# Designing a minibinder against a bacterial cytochrome c

Target, a bacterial cytochrome c: MSLITSGLVYKFIISGETEVAPDGRTTLLLEESERDFLLHEMRNFLIAVQQISEGIEKDDMKQIVSAAKKVGSGDLAHVPAGLMAKLPLAAKQMGLSTHKAFDQMAMDAEQLGDKEHTFSQLNQILPTCTACHSIYKVR

Starting design, an 88-residue minibinder: DDDDDDDDDKIFKRMFKLIVKLLKALVDLLENGTMTKEEMRNMMDEAEDEFDEFAEYDFDDDDEEKYRLLYSLFDAVRELFSFFLNDS

The two are predicted to dock like this:
Amino acid sequence: MSLITSGLVYKFIISGETEVAPDGRTTLLLEESERDFLLHEMRNFLIAVQQISEGIEKDDMKQIVSAAKKVGSGDLAHVPAGLMAKLPLAAKQMGLSTHKAFDQMAMDAEQLGDKEHTFSQLNQILPTCTACHSIYKVR
Amino acid sequence: DDDDDDDDDKIFKRMFKLIVKLLKALVDLLENGTMTKEEMRNMMDEAEDEFDEFAEYDFDDDDEEKYRLLYSLFDAVRELFSFFLNDS
Repeated sequence: MSLITSGLVYKFIISGETEVAPDGRTTLLLEESERDFLLHEMRNFLIAVQQISEGIEKDDMKQIVSAAKKVGSGDLAHVPAGLMAKLPLAAKQMGLSTHKAFDQMAMDAEQLGDKEHTFSQLNQILPTCTACHSIYKVR
Repeated sequence: DDDDDDDDDKIFKRMFKLIVKLLKALVDLLENGTMTKEEMRNMMDEAEDEFDEFAEYDFDDDDEEKYRLLYSLFDAVRELFSFFLNDS
């Protein structure tokens, strides 16, 4: 009895609401509104990366700061609680790490004005994006 | 005489501009879908050709880490292209 209950709690707490897809990736089982929110966040991240990269190209630190702030930790306040409850722990950790990295980028860009430092930070963020996409998918 | 010796900086800016162009194409795919997957593959192929030519350039030792990071960033963008072009 306790072993079965512990197994179910482990699955829902650690694994979230997921199933394995035929391609081996983990499918996130979200309600339509939660899926739409997540997809919108992924587009916002890509737009931020594009805007930050353009800012580096133009040596436009204001553009970098603005773009990074839009996807920083302030954005986490808008994440639906139902979505957070359904994400696997590893996916939550990668998402949190990504938001914090953009916070750090915005602060550093504002304080240092050093586009080469920003370039280095961008190189640290993108592997998390590709890793998450290689592991997870949405229906 | 006004041609300053910043050829390394011009090459870096050119190659980084290619990366920005690729990222803009990814954003367009997600938001508008106006570019076809074939057009995006061609764009990546052209960018790879330019990066290959760039690899033959002899950069100063002082700039080596900056260019290594440039190639690392390009590889990440290439992987993102692969994800979106093969997205089910």

The site is a helical surface that the binder covers with two of its own helices. Binder helix 1 lies along the target stretch from R43 to E57, which mixes nonpolar L46, I47, V49 and I56 with polar Q50, S53 and E54. Binder helix 3 follows the target from E116, past F119 and L126, to H133 and S134.

All structures here are models, and every outcome is a prediction drawn from the modeled interface, with nothing measured. Each trial edits the best design so far and is compared with it. Edits always name binder residues.

## Trial 1: F16M + V20T

F16M + V20T outperforms the starting design in silico, and both edits are kept. In helix 1, M16 fills the same space as the phenylalanine, among target S53, I56, E57 and F119. T20 is close to valine in shape but adds a hydroxyl, which hydrogen bonds to target S53, while the contact with E57 goes. A flexible nonpolar chain beside a matched polar group plausibly suits this mixed surface, though either edit could account for the gain.

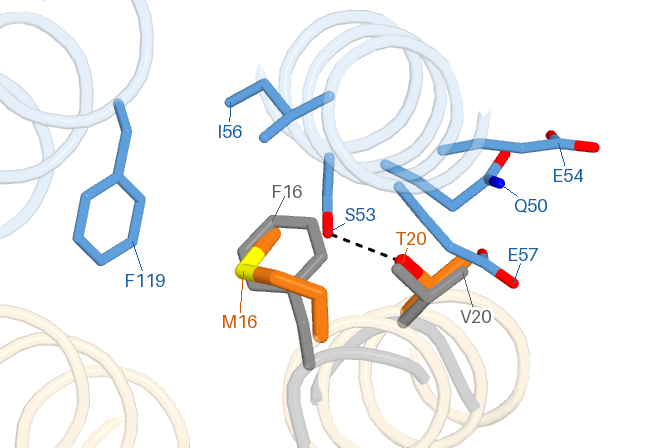
F16M + V20T beside target S53, E54, I56, E57 and F119, with old side chains gray, new ones orange and target residues blue. These views use one predicted model apiece and draw its polar contacts as dashes; the text counts only contacts that most of the models share.

## Trial 2: L70H + A76Q + F84A

With L70H + A76Q + F84A, the design outperforms the best so far in silico, so all three edits carry forward. In helix 3, A76 reached only target L126, whereas the longer Q76 extends to P127 and T130 and hydrogen bonds to the threonine. H70 retains leucine's contact with target F119, and F84A removes a ring that only brushed H133. The glutamine is the most visible gain, but its contribution is not isolated.

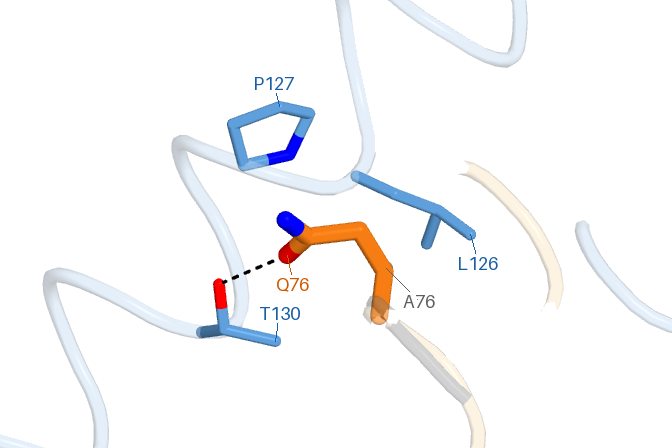
A76Q with target L126, P127 and T130.

## Trial 3: M16L + V77N

M16L + V77N underperforms in silico by a wide margin and is discarded. L16 still meets target I56 and E57 but loses S53 and F119, suggesting that a branched chain lacks methionine's reach. N77 puts an amide near nonpolar target V49 and L126, where it may lack a hydrogen-bond partner.

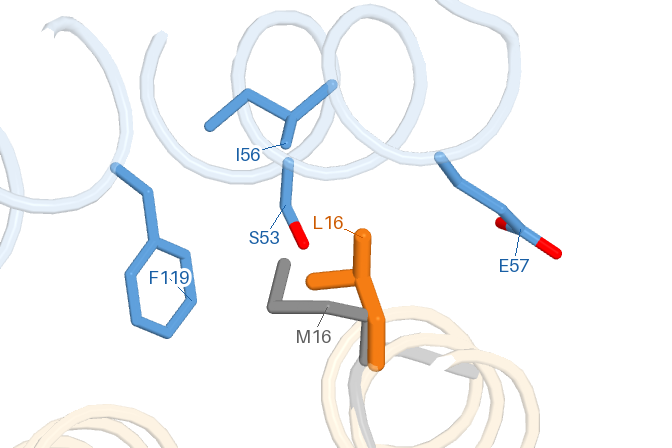
M16L with target S53, I56, E57 and F119.

## Trial 4: K24N + H70V + V77L

The set K24N + H70V + V77L also underperforms heavily in silico. N24 adds a hydrogen bond to target Q50, V70 stays against F119, and L77 loses valine's faint contact with L126. Binder L73 also parts from target L122. These modest changes do not explain so large a drop, but they show that an added hydrogen bond is no guarantee of improvement.

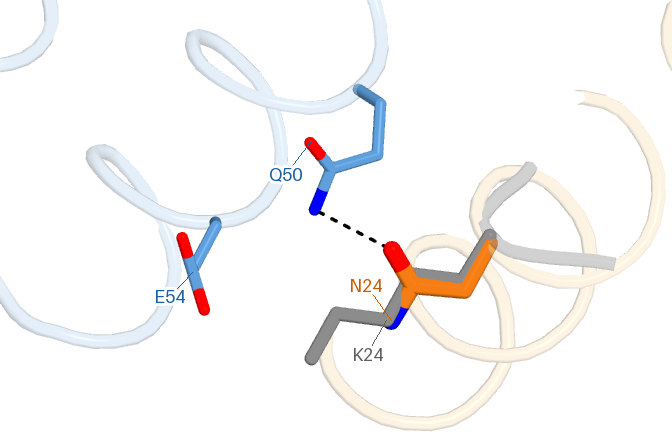
K24N with target Q50 and E54.

## Trial 5: L23A + K24Q + E31Y

L23A + K24Q + E31Y substantially underperforms the best design so far in silico. Shortening L23 to alanine gives up target V49, while Q24 remains beside Q50. The bulky Y31 settles against target R43 and L46, but the binder shifts, separating V27 from target Q50 and L30 from L46. Removing bulk mid-helix while adding it at the end may unseat helix 1.

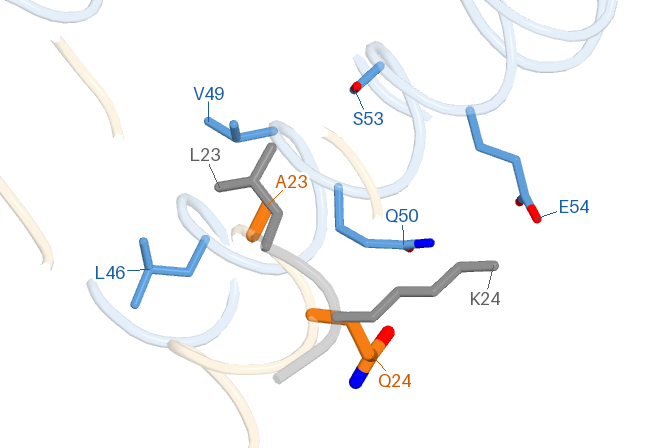
L23A + K24Q with target L46, V49, Q50, S53 and E54.

## Trial 6: K24F + L73F

In silico, K24F + L73F underperforms. F24 lies against target Q50 as lysine did, but without a positive charge to complement nearby E54. F73 retains leucine's contacts with target F119, L122 and L126 and spreads to S53 and N123. More contact does not bring a better result here, perhaps because the ring crowds the interface.

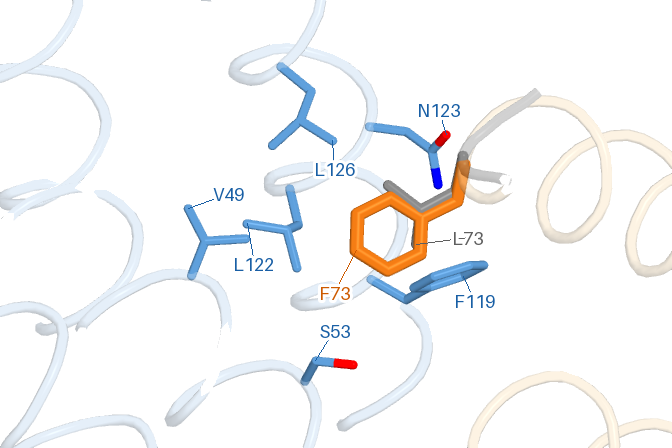
L73F with target V49, S53, F119, L122, N123 and L126.

## Trial 7: V27S + Q76R

The pair V27S + Q76R underperforms in silico. V27 nestles among target L46, I47 and Q50, whereas the small, polar serine only grazes the first two. R76 reproduces glutamine's contacts, including the hydrogen bond to target T130. Lost nonpolar packing at 27 is the likelier cause, although the new charge at 76 could contribute.

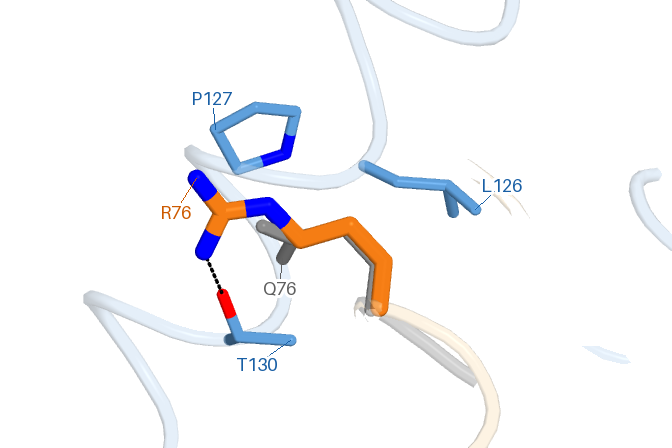
Q76R with target L126, P127 and T130.

## Trial 8: K66L + H70A + F83L

Combining K66L + H70A + F83L gives a design that underperforms in silico. L66 still touches target E116 but cannot form lysine's salt bridge. A70 remains against F119, while L83 keeps little of the phenylalanine's contact with target T130, H133 and S134. Helix 3 loses interactions at both ends, and their costs cannot be separated.

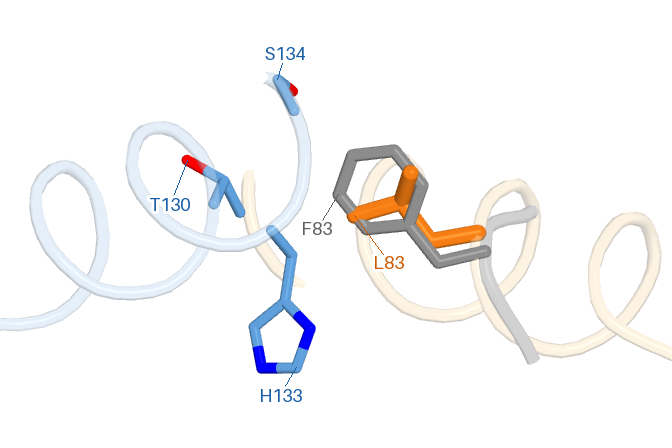
F83L with target T130, H133 and S134.

## Trial 9: H70F + L80E

H70F + L80E underperforms the best design so far in silico. F70 makes only glancing contact with target F119, despite being larger than histidine. E80 stays against target T130, as leucine did, and adds hydrogen bonds to its backbone and to H133. Those bonds may not repay the cost of partly burying a carboxylate.

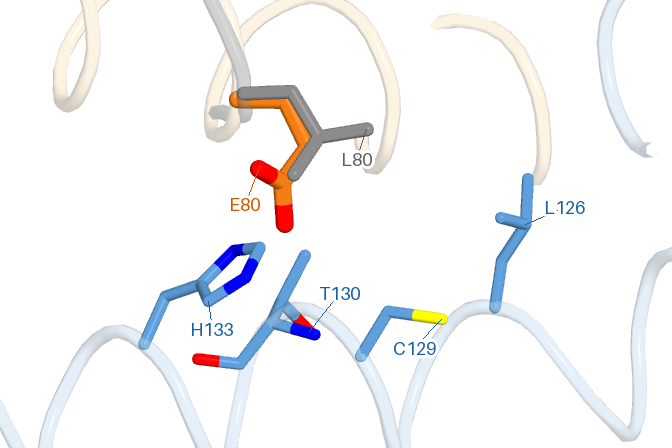
L80E with target L126, C129, T130 and H133.

## Trial 10: L30E + E31I + V77P

The design carrying L30E + E31I + V77P underperforms in silico. E30 largely withdraws from target L46, while I31 rests against R43, L46 and I47, a patch that glutamate scarcely reached. P77 has no lasting target contact, and proline tends to distort a helix. The binder shifts and L73 leaves target F119 and L122, so any benefit from I31 could be masked.

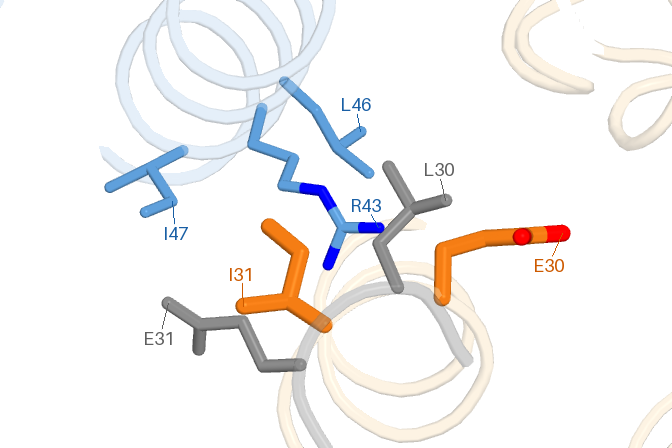
L30E + E31I with target R43, L46 and I47.

## Trial 11: Q76Y + F83H

Q76Y + F83H underperforms in silico as well. Y76 covers target L126 and P127 but loses T130 and the hydrogen bond to it. H83 holds on to target H133 and S134 while also losing T130. Both edits uncover the same threonine, which suggests that it is worth keeping engaged.

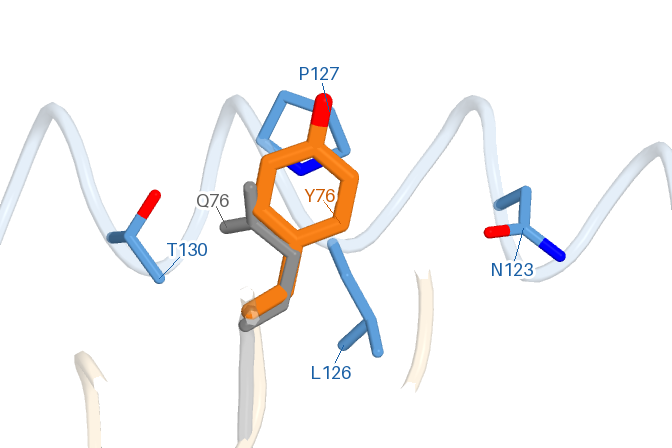
Q76Y with target N123, L126, P127 and T130.

## Trial 12: T20S + L30K

Together, T20S + L30K underperform in silico. Serine retains a hydroxyl, yet the hydrogen bond to target S53 disappears and only loose contacts remain. Threonine's methyl group may help hold the hydroxyl in position. K30 trades target L46 for R43, leaving a nonpolar partner to sit beside a like charge.

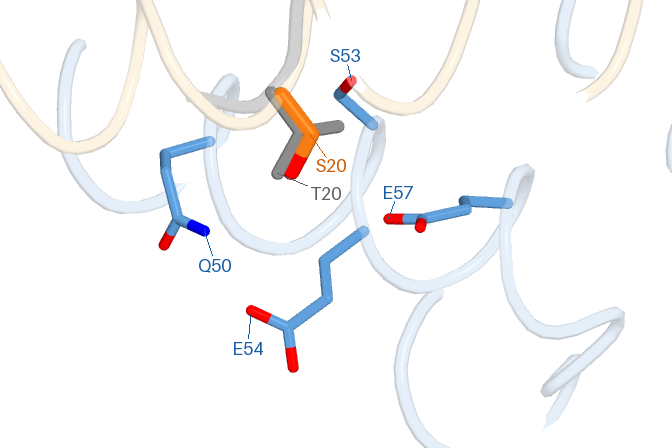
T20S with target Q50, S53, E54 and E57.

## Trial 13: L23V + D87E

L23V + D87E yields a design that underperforms in silico. V23 keeps target V49 and Q50 and adds L46, though binder V27 loses Q50. In the loop after helix 3, E87 preserves aspartate's salt bridge with target R25. The contacts offer no clear explanation, but valine's lower helix propensity may play a part.

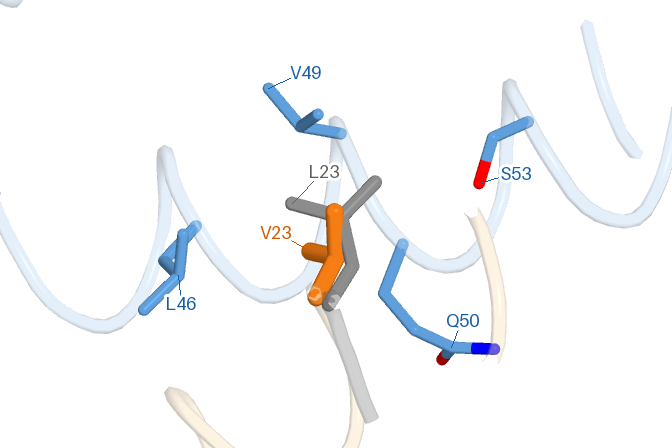
L23V with target L46, V49, Q50 and S53.

## Trial 14: I19Y + E79T

In silico, I19Y + E79T underperforms severely. Y19 in helix 1 skims target S53, as isoleucine did, and now F119 too, while T79 keeps glutamate's contact with T130. The contacts do not account for the drop. A bulky ring at 19 or a beta-branched residue at 79 might strain the binder's own helices.

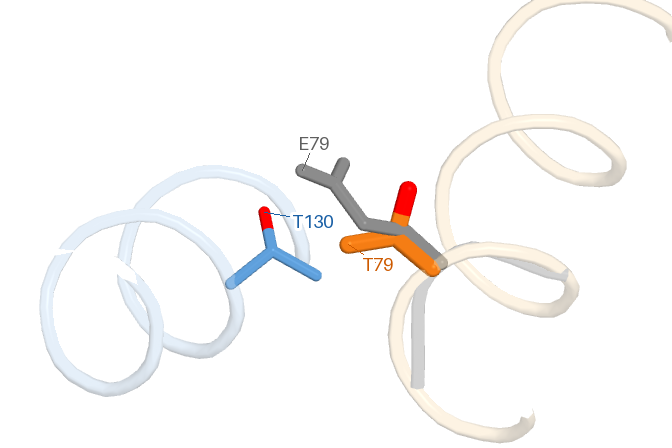
E79T with target T130.

## Trial 15: M16V + E79A + L80V

M16V + E79A + L80V, which shortens three side chains, underperforms in silico. V16 loses target S53 and F119, just as leucine did in trial 3. A79 and V80 hardly reach target T130, and binder Q76 also loses its packing there. A salt bridge between binder K24 and target E54 appears, but seemingly cannot offset the thinner coverage.

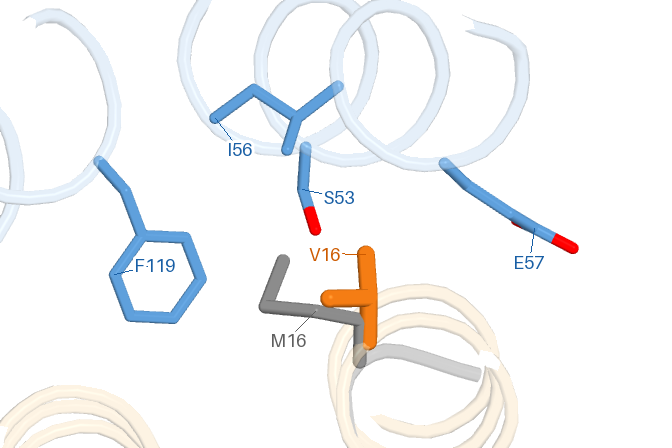
M16V with target S53, I56, E57 and F119.

## Trial 16: E31K + E79L

E31K + E79L roughly matches the best design so far in silico and is not adopted. K31, like glutamate, remains at the fringe, just brushing target I47. L79 maintains the contact with target T130, so position 79 appears not to need a charge. Length may matter more, since the shorter threonine and alanine both appeared in poorer designs.

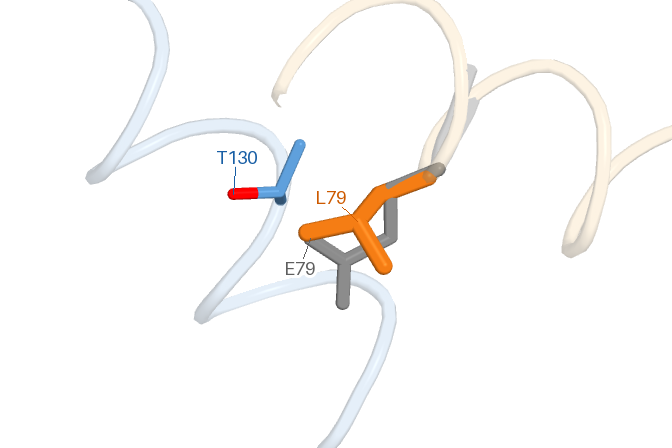
E79L with target T130.

## Trial 17: L30Q + F83S

L30Q + F83S performs about level in silico, so the best design so far stands. Q30 preserves leucine's contact with target L46 and adds R43, hydrogen bonding to its backbone. S83 has no persistent target contact. Either the ring at 83 is dispensable or Q30 compensates for its loss, so the drops in trials 8 and 11 cannot simply be assigned to F83.

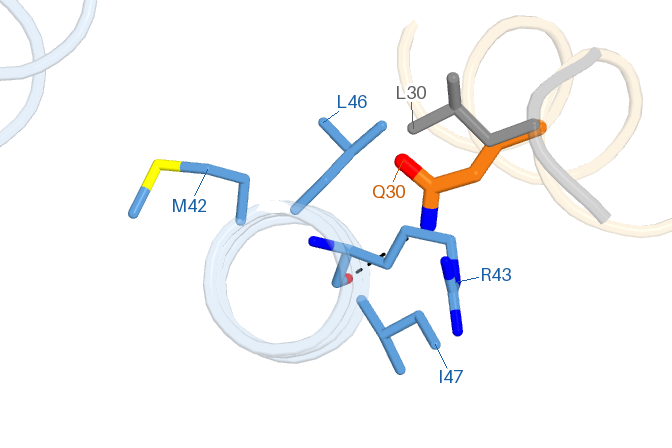
L30Q with target M42, R43, L46 and I47.

## Trial 18: E31V + L73A

E31V + L73A outperforms the best design so far in silico and replaces it. V31 sits against target R43 and I47, which glutamate only grazed. A73 gives up target L122 and L126 but retains F119 and the backbone hydrogen bond to N123. Binder T20 gains packing against target S53, and L69 against N123. Less bulk at 73 may let the helices settle closer, consistent with the phenylalanine result in trial 6, though V31 could equally supply the gain.

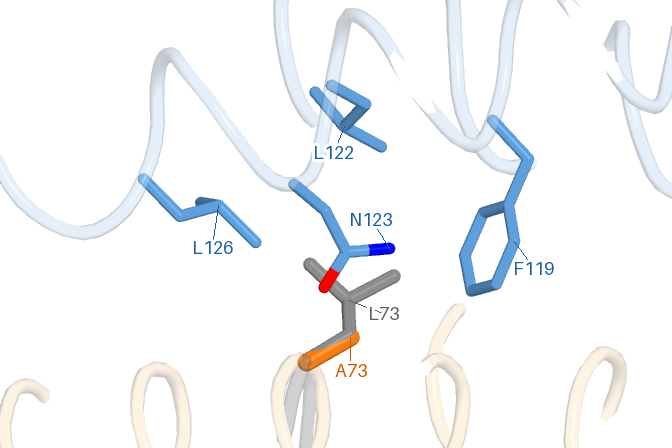
L73A with target F119, L122, N123 and L126.

## Trial 19: L26M + R68P

L26M + R68P underperforms sharply in silico and is dropped. M26 keeps leucine's contact with target L46, and neither arginine nor proline at 68 engages the target. However, binder K66 loses its salt bridge with target E116, and T20 loses its packing against S53. Proline lacks the backbone NH that a helix relies on, so disruption of helix 3 is a plausible cause.

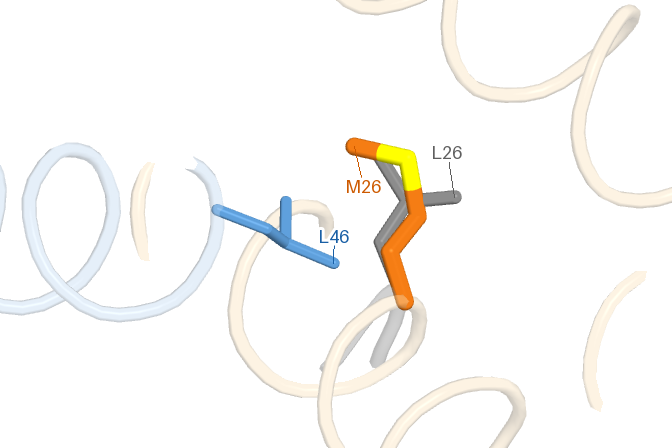
L26M with target L46.

## The best design

The best design comes from trial 18 and carries F16M + V20T + E31V + L70H + L73A + A76Q + F84A. It far outperforms the starting design in silico, and its interface is predicted with confidence.

Final sequence: DDDDDDDDDKIFKRMMKLITKLLKALVDLLVNGTMTKEEMRNMMDEAEDEFDEFAEYDFDDDDEEKYRLHYSAFDQVRELFSFALNDS

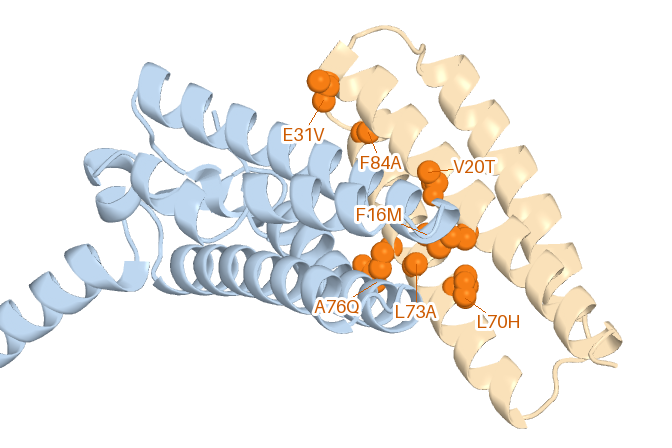
The final complex, with the target pale blue, the binder pale orange and side chains that differ from the start as orange spheres.

## What this target wants from a binder

These preferences are inferred from edits tested in combination. On binder helix 1, the predictions favor a long, flexible methionine at 16, spanning target S53, I56, E57 and F119, and a threonine at 20 that hydrogen bonds to S53. Aliphatic L23, L26, V27 and V31 cover the target stretch from R43 to Q50, with K24 alongside Q50. Position 30 appears to accept leucine or glutamine, both of which reach target L46.

On binder helix 3, the predictions favor K66 opposite target E116, with L69, H70 and a small residue at 73 around F119. Target T130 is best served by a hydrogen-bonding glutamine at 76, a reasonably long side chain at 79 and leucine at 80. F83 covers target H133 and S134 but may be replaceable.

The predictions disfavor shorter side chains at 16, 20, 23 and 27, charges at 30 and 80, aromatic bulk at 73 and 76, and proline within helix 3. Every design that changed V77 also fared worse, so even residues with little target contact call for care.